The starting design is an antibody Fv directed at bS16, a protein of the bacterial small ribosomal subunit.

Target sequence: MLRIRLSRHGRKKDPHYRVVVAEKHKAREGRFVEIVGYYNPALKPVRLKLDLDRIEHWVKQGAQPSNTVRVLINKVRQST

Starting design: VH: EVQLVESGGGLVKPGGSLKLSCAASGFLFRYYDMSWVRQSPEKRLEWVAEVDYKTGKTYYPDTLTGRFTISRDNAKNTLYLEMTSLRSEDTAMYYCASDKMGVEYWGQGTLVTVSA VL: DIVMTQSPSSLAVSVGEKVTMSCRSSQSVTEKIFGIIYLAWFQQKPGQSPKMLIYWADALESGVPDRFTGSGSGTDFTLTISSVQAEDLAVYYCKQDKSGNTFGGGTKLEIK

Predicted complex (target, then binder):
């Protein structure tokens, strides 16, 4: 089962995340199918970019967004 | 593993033509923006063409005279650069590059030498 | 076109020293709605193709040692290597891709 989730990509005290599509059971390997976004919550305003068309494609294919990713998707949609 | 392998470089006379290829593997090629970047003998890097994955639109720097044409074949996972009316200043290493969400991967390059 | 200016053009340091190099853009490279900074740093070791180190000004690419730090905003950007290693011998390039793609002229790092 594919998920759309945050993948930590920064230093411990500098949280940079990629938003990735990945297999549920491959979390320890860091392997992902596609990068679909970037998120840095430590900034004001937060740095956030999503490829909504690709995210929508993966959701239609049964990928499950995490709760955090759902919030980010809504935030991007409200700004456009 | 991401791989980009350029080919088609070589020695060509001024006024000649070449078509470069870039074979891609290890990623969803269809959903990446693709570009060509060249590096002169003086080591200066210059972007020469880009193709948007969504629209298929092509972009070139204002400094080029329209002698280069970028194209992609998503069925073959291959990027092309068609170069015509070549000049000595086009002598460079030509790199294929991919871009997704700011992250770039580059190939090893193919050498183009334009001399009489 | 956005002109990218790097300084210094070259420098030489000993292993273990801190290195700072500069990149300046002629215009802002920030997308203002979500604060994305379209500034990247590349490393080119002798005989190799350029490799991305940092994207969006301060995000480390996978596999890049944490001694590399990107910083800056607006038009002024810095790459810092906190403790230089022998394998860091390279030319370092900045690039913007907010409007077209333009590279700086590079900073050559030599190890004494």
């Amino acid at each position: 089962m594919l998920r759309i989730r945050l993948s930590r990509h920064g230093r411990k005290k500098d949280p940079h995340y990629r938003v990735v599509v990945a297999e549920k059971h491959k979390a320890r390997e860091g392997r992902f199918v596609e990068i679909v976004g970037y998120y840095n919550p430590a900034l004001k305003p937060v740095r956030l970019k999503l490829d909504l068309d690709r995210i929508e494609h993966w959701v239609k294919q049964g990928a499950q967004p995490s709760n955090t990713v759902r919030v980010l998707i809504n935030k991007v949609r409200q700004s456009t | 593993e991401v791989q980009l392998v350029e080919s088609g470089g070589g020695l060509v006379k001024p006024g000649g033509s070449l078509k470069l290829s870039c074979a891609a593997s290890g990623f969803l090629f269809r959903y990446y923006d693709m570009s060509w970047v060249r590096q002169s003998p003086e080591k200066r890097l210059e972007w020469v063409a880009e193709v948007d994955y969504k629209t298929g639109k092509t972009y070139y720097p204002d400094t080029l005279t329209g002698r280069f044409t970028i194209s992609r074949d998503n069925a073959k996972n291959t990027l092309y650069l068609e170069m015509t009316s070549l000049r000595s200043e086009d002598t460079a290493m030509y790199y294929c590059a991919s871009d997704k969400m700011g992250v770039e991967y580059w190939g090893q390059g193919t050498l183009v030498t334009v001399s009489a | 076109d956005i002109v990218m200016t790097q300084s210094p053009s070259s420098l030489a340091v000993s292993v273990g020293e801190k290195v700072t190099m500069s990149c300046r853009s002629s215009q802002s490279v920030t997308e203002k709605i979500f604060g994305i900074i379209y500034l990247a740093w590349f490393q080119q070791k002798p005989g190799q193709s350029p490799k991305m180190l940092i994207y969006w000004a301060d995000a480390l690419e996978s596999g890049v040692p944490d001694r590399f730090t990107g910083s800056g905003s607006g038009t002024d950007f810095t790459l810092t290597i906190s403790s230089v290693q022998a394998e860091d011998l390279a030319v370092y390039y900045c690039k913007q891709d907010k409007s077209g793609n333009t590279f700086g002229g590079g900073t050559k790092l030599e190890i004494k």

Every structure and outcome described here comes from computation, and none from a binding experiment. Heavy-chain residues carry the prefix H:, light-chain residues carry L:, and target residues have no prefix. Numbering runs sequentially along each chain and follows no antibody scheme.

The Fv sits across the target's strands. From CDR-H3, H:Met101 lies over Ile35, Val36, Gly37, Lys49 and Asp51, while its neighbor H:Lys100 forms salt bridges with Glu34 and Asp51. CDR-H1 and CDR-H2 meet an acidic patch made of Glu34, Asp51 and Asp53, along with nearby Arg54. On the light chain, CDR-L1 follows the strand from Arg47 to Lys49 and extends L:Phe34 toward a helix. In CDR-L2, L:Trp56 rests against Tyr38 and Lys49, and L:Asp58 and L:Glu61 pair with Arg47 and Arg18, respectively. Each variant is made from, and compared with, the best design so far, called the parent.

The first variant combines H:Tyr53Arg with L:Asp58Thr, and it underperforms in silico. In the parent, H:Tyr53 of CDR-H2 hydrogen-bonds to Asp51, and L:Asp58 offers Arg47 a complementary charge. The variant cannot be placed on the target with confidence, so its contacts are unknown. Threonine cannot form a salt bridge, and arginine might be repelled by Arg54 even though Asp51 would suit it. Either edit could be responsible, and neither is kept.

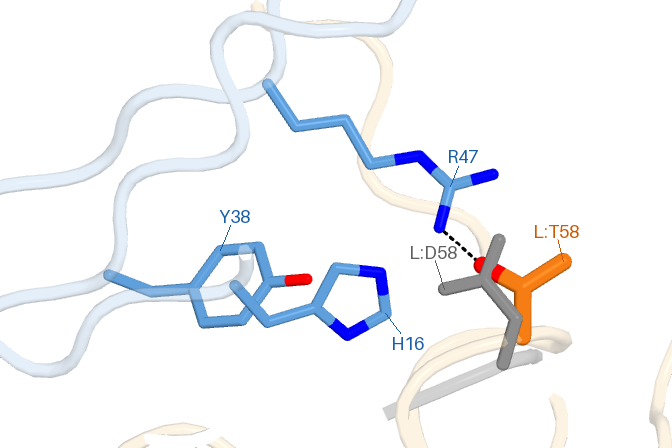
L:Asp58Thr beside His16, Tyr38 and Arg47, with the old side chain in gray, the new one in orange and target residues in blue. Each close-up shows one of several predicted models, with close polar atoms joined by dashes; the discussion ignores those that don't recur across predictions.

With H:Leu28Asn and H:Met101Phe, the modelled interface deteriorates. H:Leu28 in CDR-H1 leans against Glu34, and H:Met101 spans neighboring strands in the middle of the site. No reliable pose emerges for the variant. Asparagine offers less nonpolar surface than leucine, and a rigid phenyl ring may fit poorly where a flexible methionine lies, but this pairing cannot separate the effects.

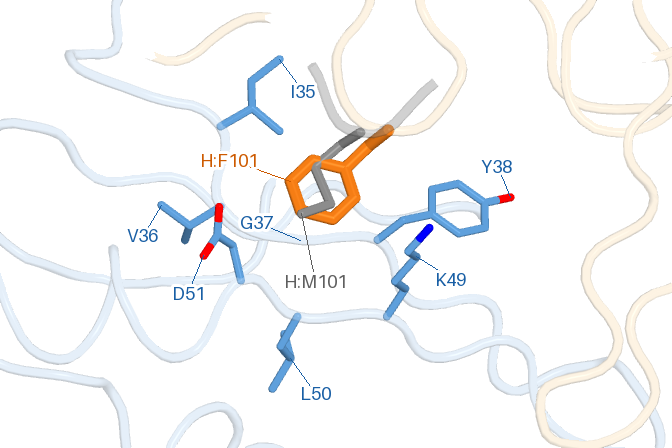
H:Met101Phe with the target stretches Ile35 to Tyr38 and Lys49 to Asp51.

H:Lys100Asn, made alone, underperforms the parent in silico. Here the CDR-H3 lysine bridges Glu34 and Asp51, and with asparagine the binding mode becomes uncertain. A shorter, neutral side chain cannot preserve those salt bridges, so a reasonable inference is that this parent relies on them. The lysine stays.

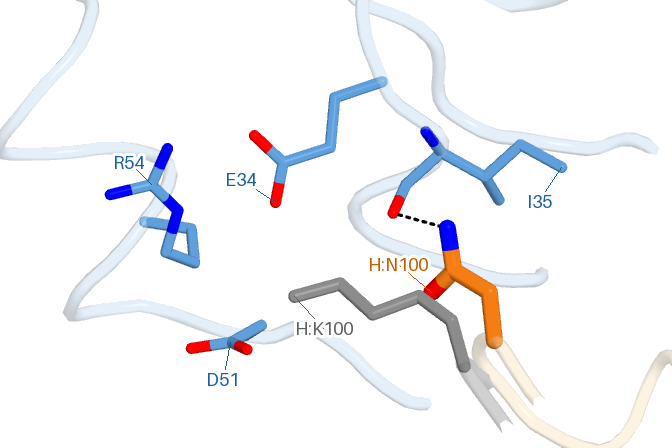
H:Lys100Asn near Glu34, Ile35, Asp51 and Arg54.

Pairing H:Leu28Phe with L:Ile36Met improves the modelled interface by a wide margin. The phenylalanine lies against Val33, whereas the leucine touched Glu34, so a hydrophobic side chain now has a hydrophobic partner. In CDR-L1, the isoleucine met only Lys49, but methionine spreads across Tyr38, Arg47, Leu48 and Lys49. Its unbranched chain can follow the surface, including the nonpolar stems of arginine and lysine.

Elsewhere, H:Lys100 gains contact with Ile35, L:Phe34 with Lys75, and L:Ala59 with His16. The hydrogen bond from H:Tyr31 to Arg54 disappears, as do the backbone hydrogen bonds linking L:Gly35 to Arg47 and L:Leu60 to His9. Broader packing appears to outweigh those losses, though the credit cannot be divided between the edits. Both are carried forward in the new parent.

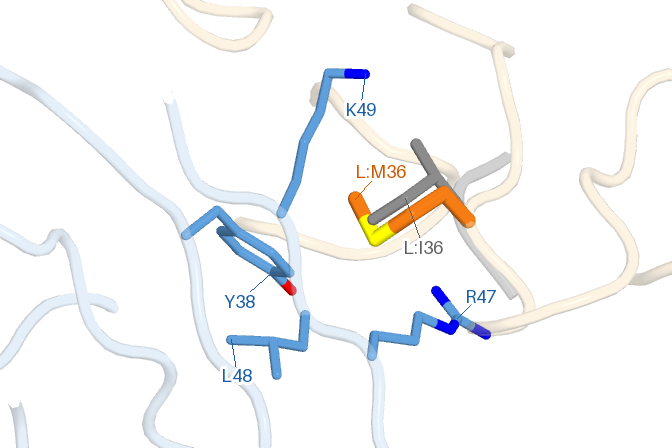
L:Ile36Met with Tyr38, Arg47, Leu48 and Lys49.

The variant carrying L:Tyr38Ile and L:Ser62Tyr underperforms badly in silico. L:Tyr38 in CDR-L1, distinct from the target's own Tyr38, hydrogen-bonds to Lys49 in the parent. Isoleucine has no hydroxyl and makes no lasting contact. In CDR-L2, the serine's hydrogen bond to His9 gives way to simple packing by tyrosine. The heavy chain picks up contacts with Trp58, Arg54 and Arg18, but L:Phe34 lets go of Leu48, Lys75 and Val76. That distant loss suggests that the whole Fv sits differently.

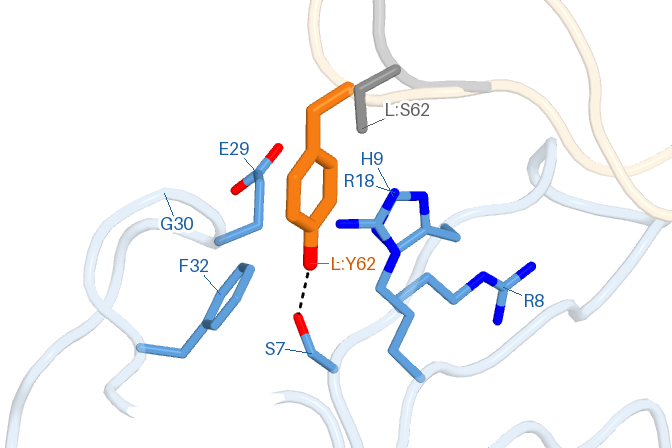
L:Ser62Tyr among target residues including Arg8, His9, Arg18 and Phe32.

On its own, L:Phe34Ile makes the modelled interface deteriorate sharply. The parent's ring nestles among Leu48, Lys75, Val76 and Ser79, where a strand meets a helix. With isoleucine, the complex has no dependable pose. Both residues are hydrophobic, so this patch probably also needs the reach and broad, flat face of phenylalanine.

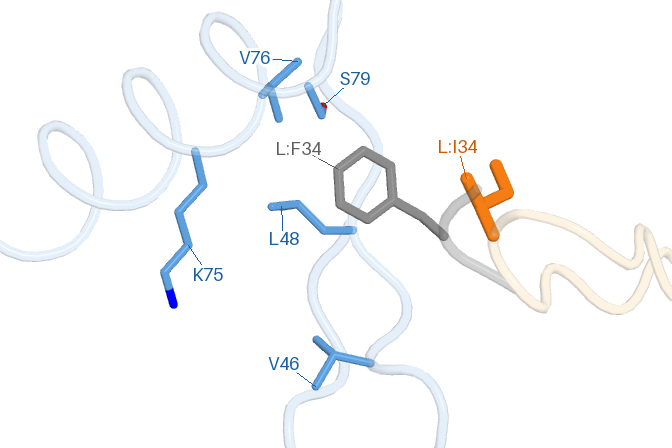
L:Phe34Ile with Val46, Leu48, Lys75, Val76 and Ser79.

L:Tyr38Lys also underperforms by a large margin in silico. The tyrosine's hydrogen bond to Lys49 is the contact at stake, and the variant's placement is too uncertain to show a replacement. Lysine cannot accept that bond, and it would bring one positive charge toward another.

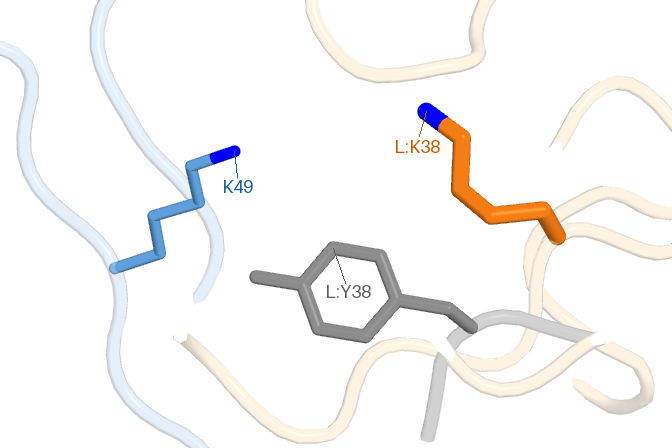
L:Tyr38Lys next to Lys49.

When L:Ala59His and L:Leu60Gln are introduced together, the modelled interface deteriorates severely. In this part of CDR-L2, the alanine fits against His16 and Tyr38, while the leucine only grazes Gly10, Arg11 and His16. The variant settles into no trustworthy arrangement. A histidine ring may crowd a space suited to a methyl group, although a contribution from the glutamine cannot be excluded.

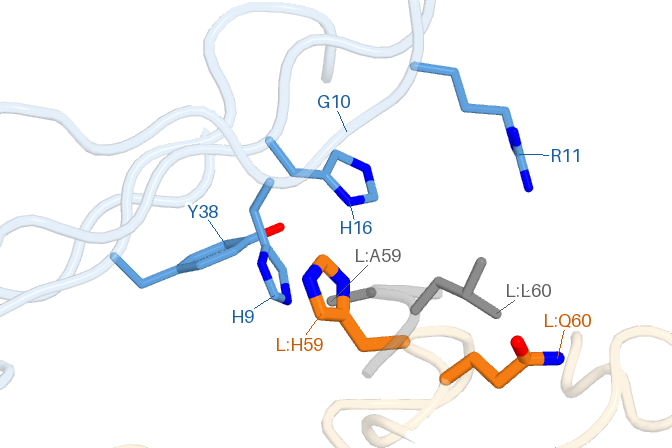
L:Ala59His and L:Leu60Gln with His9, Gly10, Arg11, His16 and Tyr38.

Next comes L:Tyr38Thr, which heavily underperforms in silico. Threonine keeps a hydroxyl but holds it close to the backbone, probably too far from Lys49 to replace the tyrosine's hydrogen bond. No pose is clear enough to check this. Together with the lysine and isoleucine results, it suggests that the position needs a hydrogen-bond acceptor at the end of a long side chain, and perhaps the ring itself.

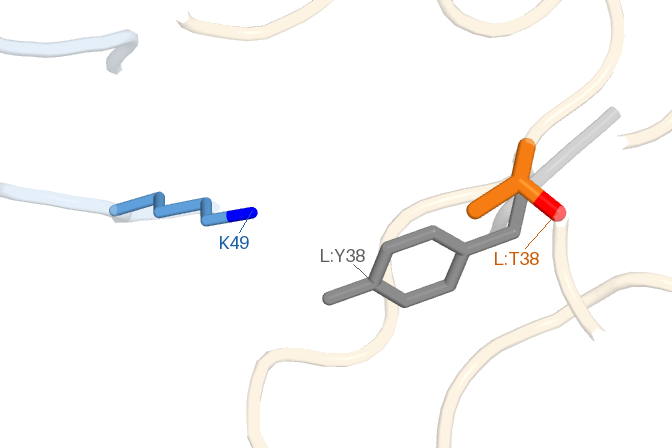
L:Tyr38Thr next to Lys49.

The modelled interface deteriorates greatly with H:Met101Gln. Methionine covers Ile35, Val36 and Gly37 and reaches Lys49 and Asp51, whereas the glutamine variant has no well-defined position on the target. The side chains are similar in length and flexibility, which points to polarity as the problem. Burying an amide on this partly nonpolar surface would cost it its hydrogen bonds to water.

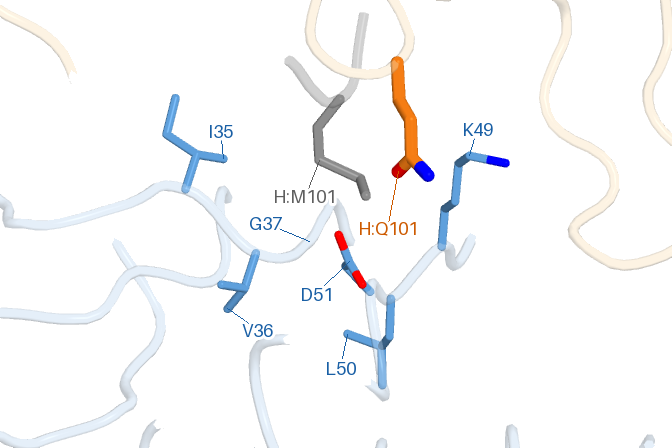
H:Met101Gln with Ile35 to Gly37 and Lys49 to Asp51, the variant overlaid on the parent's pose.

With L:Phe34Lys, the design underperforms markedly in silico. The ring's contacts with Leu48, Lys75, Val76 and Ser79 give way to an unresolved binding mode. Lysine has length but lacks a broad hydrophobic face, and its charge would fall near Lys75. Like the isoleucine result, this fits a patch that favors a large, nonpolar ring.

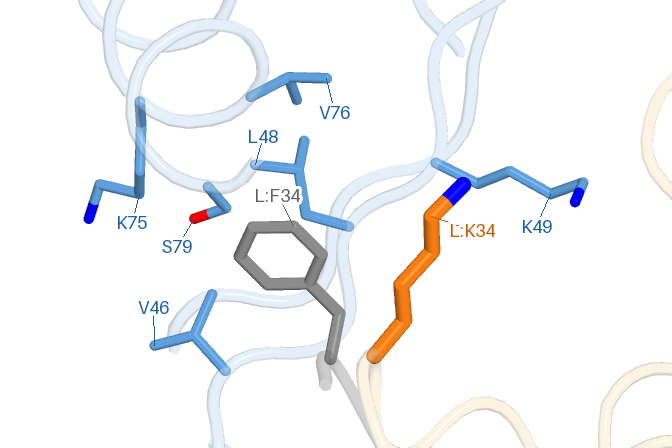
L:Phe34Lys with Leu48, Lys75, Val76, Ser79 and their neighbors, the variant overlaid on the parent's pose.

Combining H:Tyr31Ser with L:Phe34Ile causes a steep deterioration of the modelled interface. H:Tyr31 in CDR-H1 rests against Arg54, which a small serine may not reach, and the L:Phe34 ring is again removed from its patch. The variant cannot be positioned reliably. Because L:Phe34Ile is already very damaging alone, the result says little about the serine.

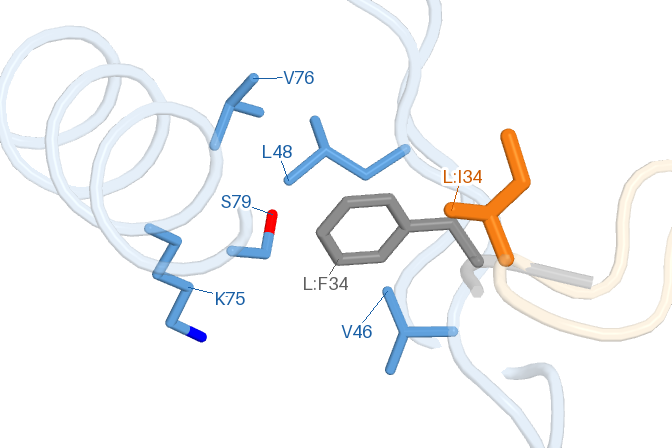
L:Phe34Ile beside Val46, Leu48, Lys75, Val76 and Ser79.

A variant with H:Tyr31Trp and L:Tyr55His underperforms in silico. Tryptophan maintains the contact with Arg54. The clearer change is at the framework residue L:Tyr55, which hydrogen-bonds to His16 and Arg18 and lies against Tyr38, while the shorter histidine holds no steady contact. L:Asp66 gains a salt bridge with Arg11, but L:Glu61 loses its own with Arg18, H:Phe28 leaves Val33, and L:Ala59 leaves His16. The loss of L:Tyr55 is a plausible cause, though neither edit is tested alone.

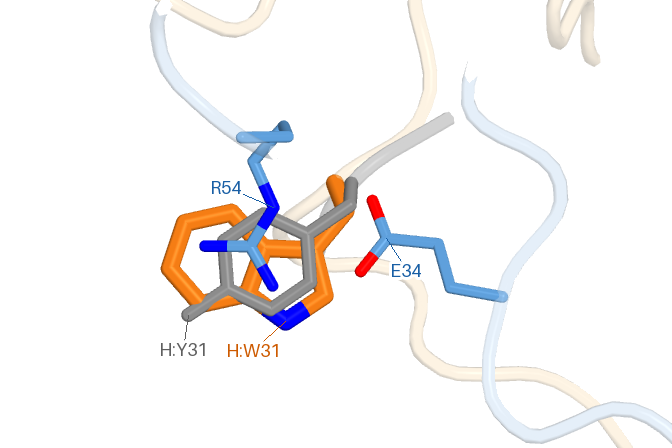
H:Tyr31Trp with Glu34 and Arg54.

L:Leu60Pro together with L:Asp97Ser outperforms the parent in silico. Where leucine merely brushed the target, proline sits against Gly10 and Arg11 in a target loop. The nearby light-chain framework also engages Arg11, through a backbone hydrogen bond involving L:Pro65 and a salt bridge from L:Asp66. Proline restricts the backbone and may hold CDR-L2 in a shape that suits this loop. Position 97 in CDR-L3 has no persistent target contact with either side chain, so any effect there is probably indirect. The contacts point toward the proline without isolating it, and both edits pass into the new parent.

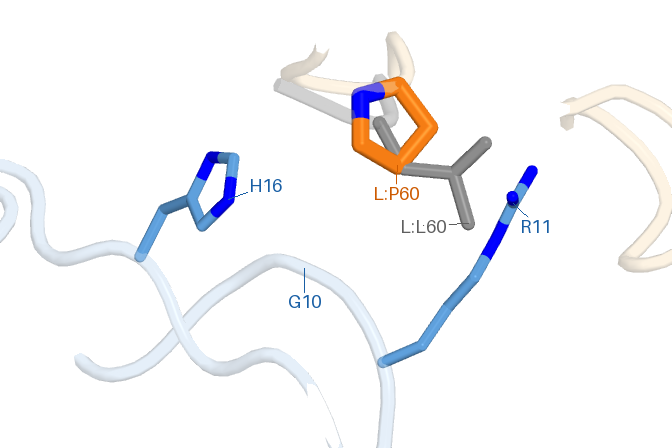
L:Leu60Pro with Gly10, Arg11 and His16.

With L:Phe34His and L:Tyr38Met, the modelled interface deteriorates drastically. The smaller, more polar histidine touches Lys49 instead of the patch formed by Leu48, Lys75, Val76 and Ser79. Methionine does not replace the tyrosine's hydrogen bond to Lys49 and finds no stable partner. L:Met36 also loses Leu48 and Lys49, and L:Trp56 loses Lys49, while H:Phe28 gains Trp58. The light chain's hold on this strand seems to loosen as a unit, in keeping with the earlier edits at both positions.

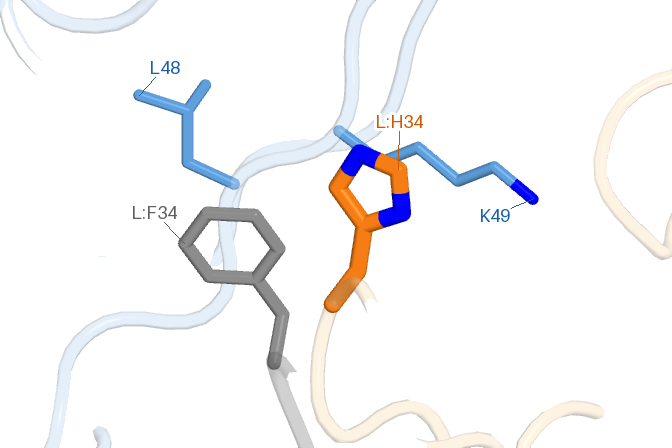
L:Phe34His with Leu48 and Lys49, the parent overlaid on the variant's pose.

H:Met101Asp with L:Ile33Asn underperforms by a wide margin in silico. L:Ile33 in CDR-L1 only skims Ser79, whereas H:Met101 lies at the heart of the site. No convincing pose is found. Aspartate would shorten that central side chain and put a negative charge near Asp51. Given the glutamine result, it is the likelier cause, although the asparagine may contribute.

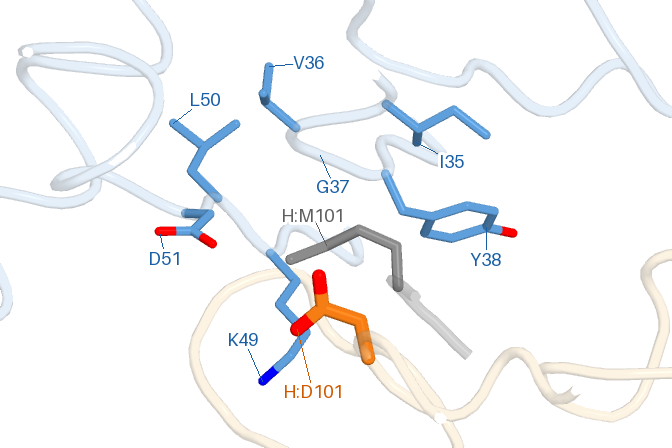
H:Met101Asp with Ile35 to Tyr38 and Lys49 to Asp51, the variant overlaid on the parent's pose.

H:Lys100Asn is now made on the current parent, and the modelled interface improves. In this parent, the lysine touches Ile35 and pairs with Glu34, but it no longer bridges to Asp51 and lies close to the like charge of Arg54. Asparagine removes that repulsion, stays against Ile35 and hydrogen-bonds to its backbone. Around it, H:Phe28 gains Phe32, and H:Tyr31 moves from Arg54 to Val33 and Glu34. H:Tyr53 gives up its hydrogen bond to Asp51 for one to Glu34, and the salt bridge of H:Lys54 shifts from Asp53 to Asp51.

The same edit underperformed in the starting design, where the lysine apparently had more to offer. An edit's value can therefore depend on the rest of the binder, and this time it is kept.

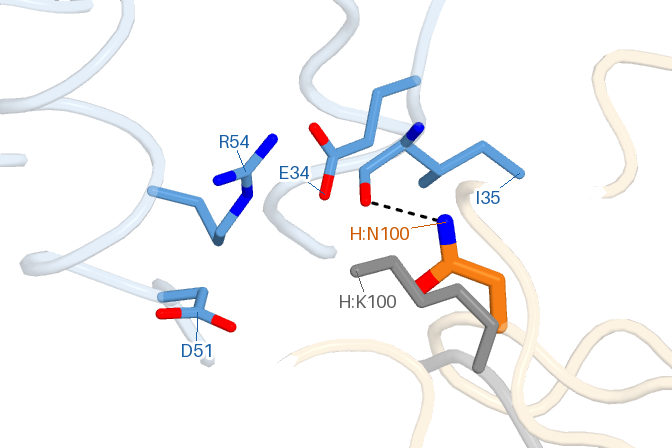
H:Lys100Asn with Glu34, Ile35, Asp51 and Arg54.

This variant is the best design overall. It carries H:Leu28Phe, H:Lys100Asn, L:Ile36Met, L:Leu60Pro and L:Asp97Ser, has a confidently predicted interface, and far outperforms the starting design in silico.

Final design: VH: EVQLVESGGGLVKPGGSLKLSCAASGFFFRYYDMSWVRQSPEKRLEWVAEVDYKTGKTYYPDTLTGRFTISRDNAKNTLYLEMTSLRSEDTAMYYCASDNMGVEYWGQGTLVTVSA VL: DIVMTQSPSSLAVSVGEKVTMSCRSSQSVTEKIFGMIYLAWFQQKPGQSPKMLIYWADAPESGVPDRFTGSGSGTDFTLTISSVQAEDLAVYYCKQSKSGNTFGGGTKLEIK

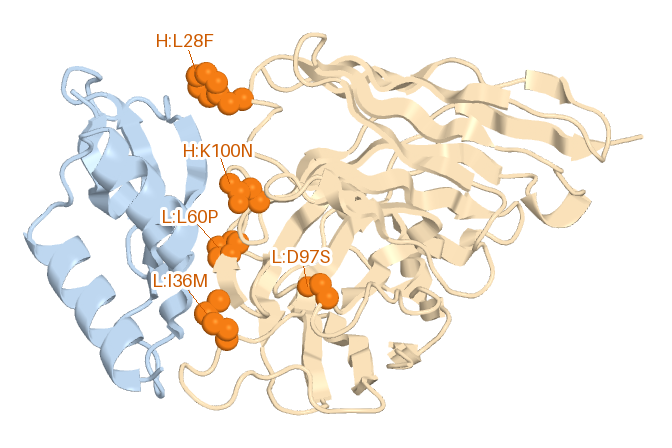
The whole final complex, with the target in pale blue, the binder in pale orange and side chains that differ from the start as orange spheres.

For this target, the predictions favor a binder that covers the strands with nonpolar side chains and places polar groups precisely around them. Single edits give the firmest support for a large hydrophobic ring at L:34 against Leu48 and the helix, a tyrosine at L:38 reaching Lys49, and a flexible, nonpolar methionine at H:101 over Ile35 to Gly37. Once the other retained edits are present, a neutral asparagine at H:100, bonded to the backbone of Ile35, is favored over lysine.

Paired edits give more tentative support for phenylalanine at H:28 against Phe32 and Val33, methionine at L:36 along Arg47 to Lys49, and proline at L:60 beside Arg11. They also favor keeping L:Ala59 small and L:Tyr55 within reach of His16 and Arg18. In the final model, the acidic residues L:Asp58, L:Glu61 and L:Asp66 meet Arg47, Arg18 and Arg11, respectively. The predictions argue against smaller or more polar side chains at L:34, polar ones at H:101, any of the tested replacements for L:Tyr38, and positive charge placed close to Lys49, Lys75 or Arg54 without enough acidic partners to offset it.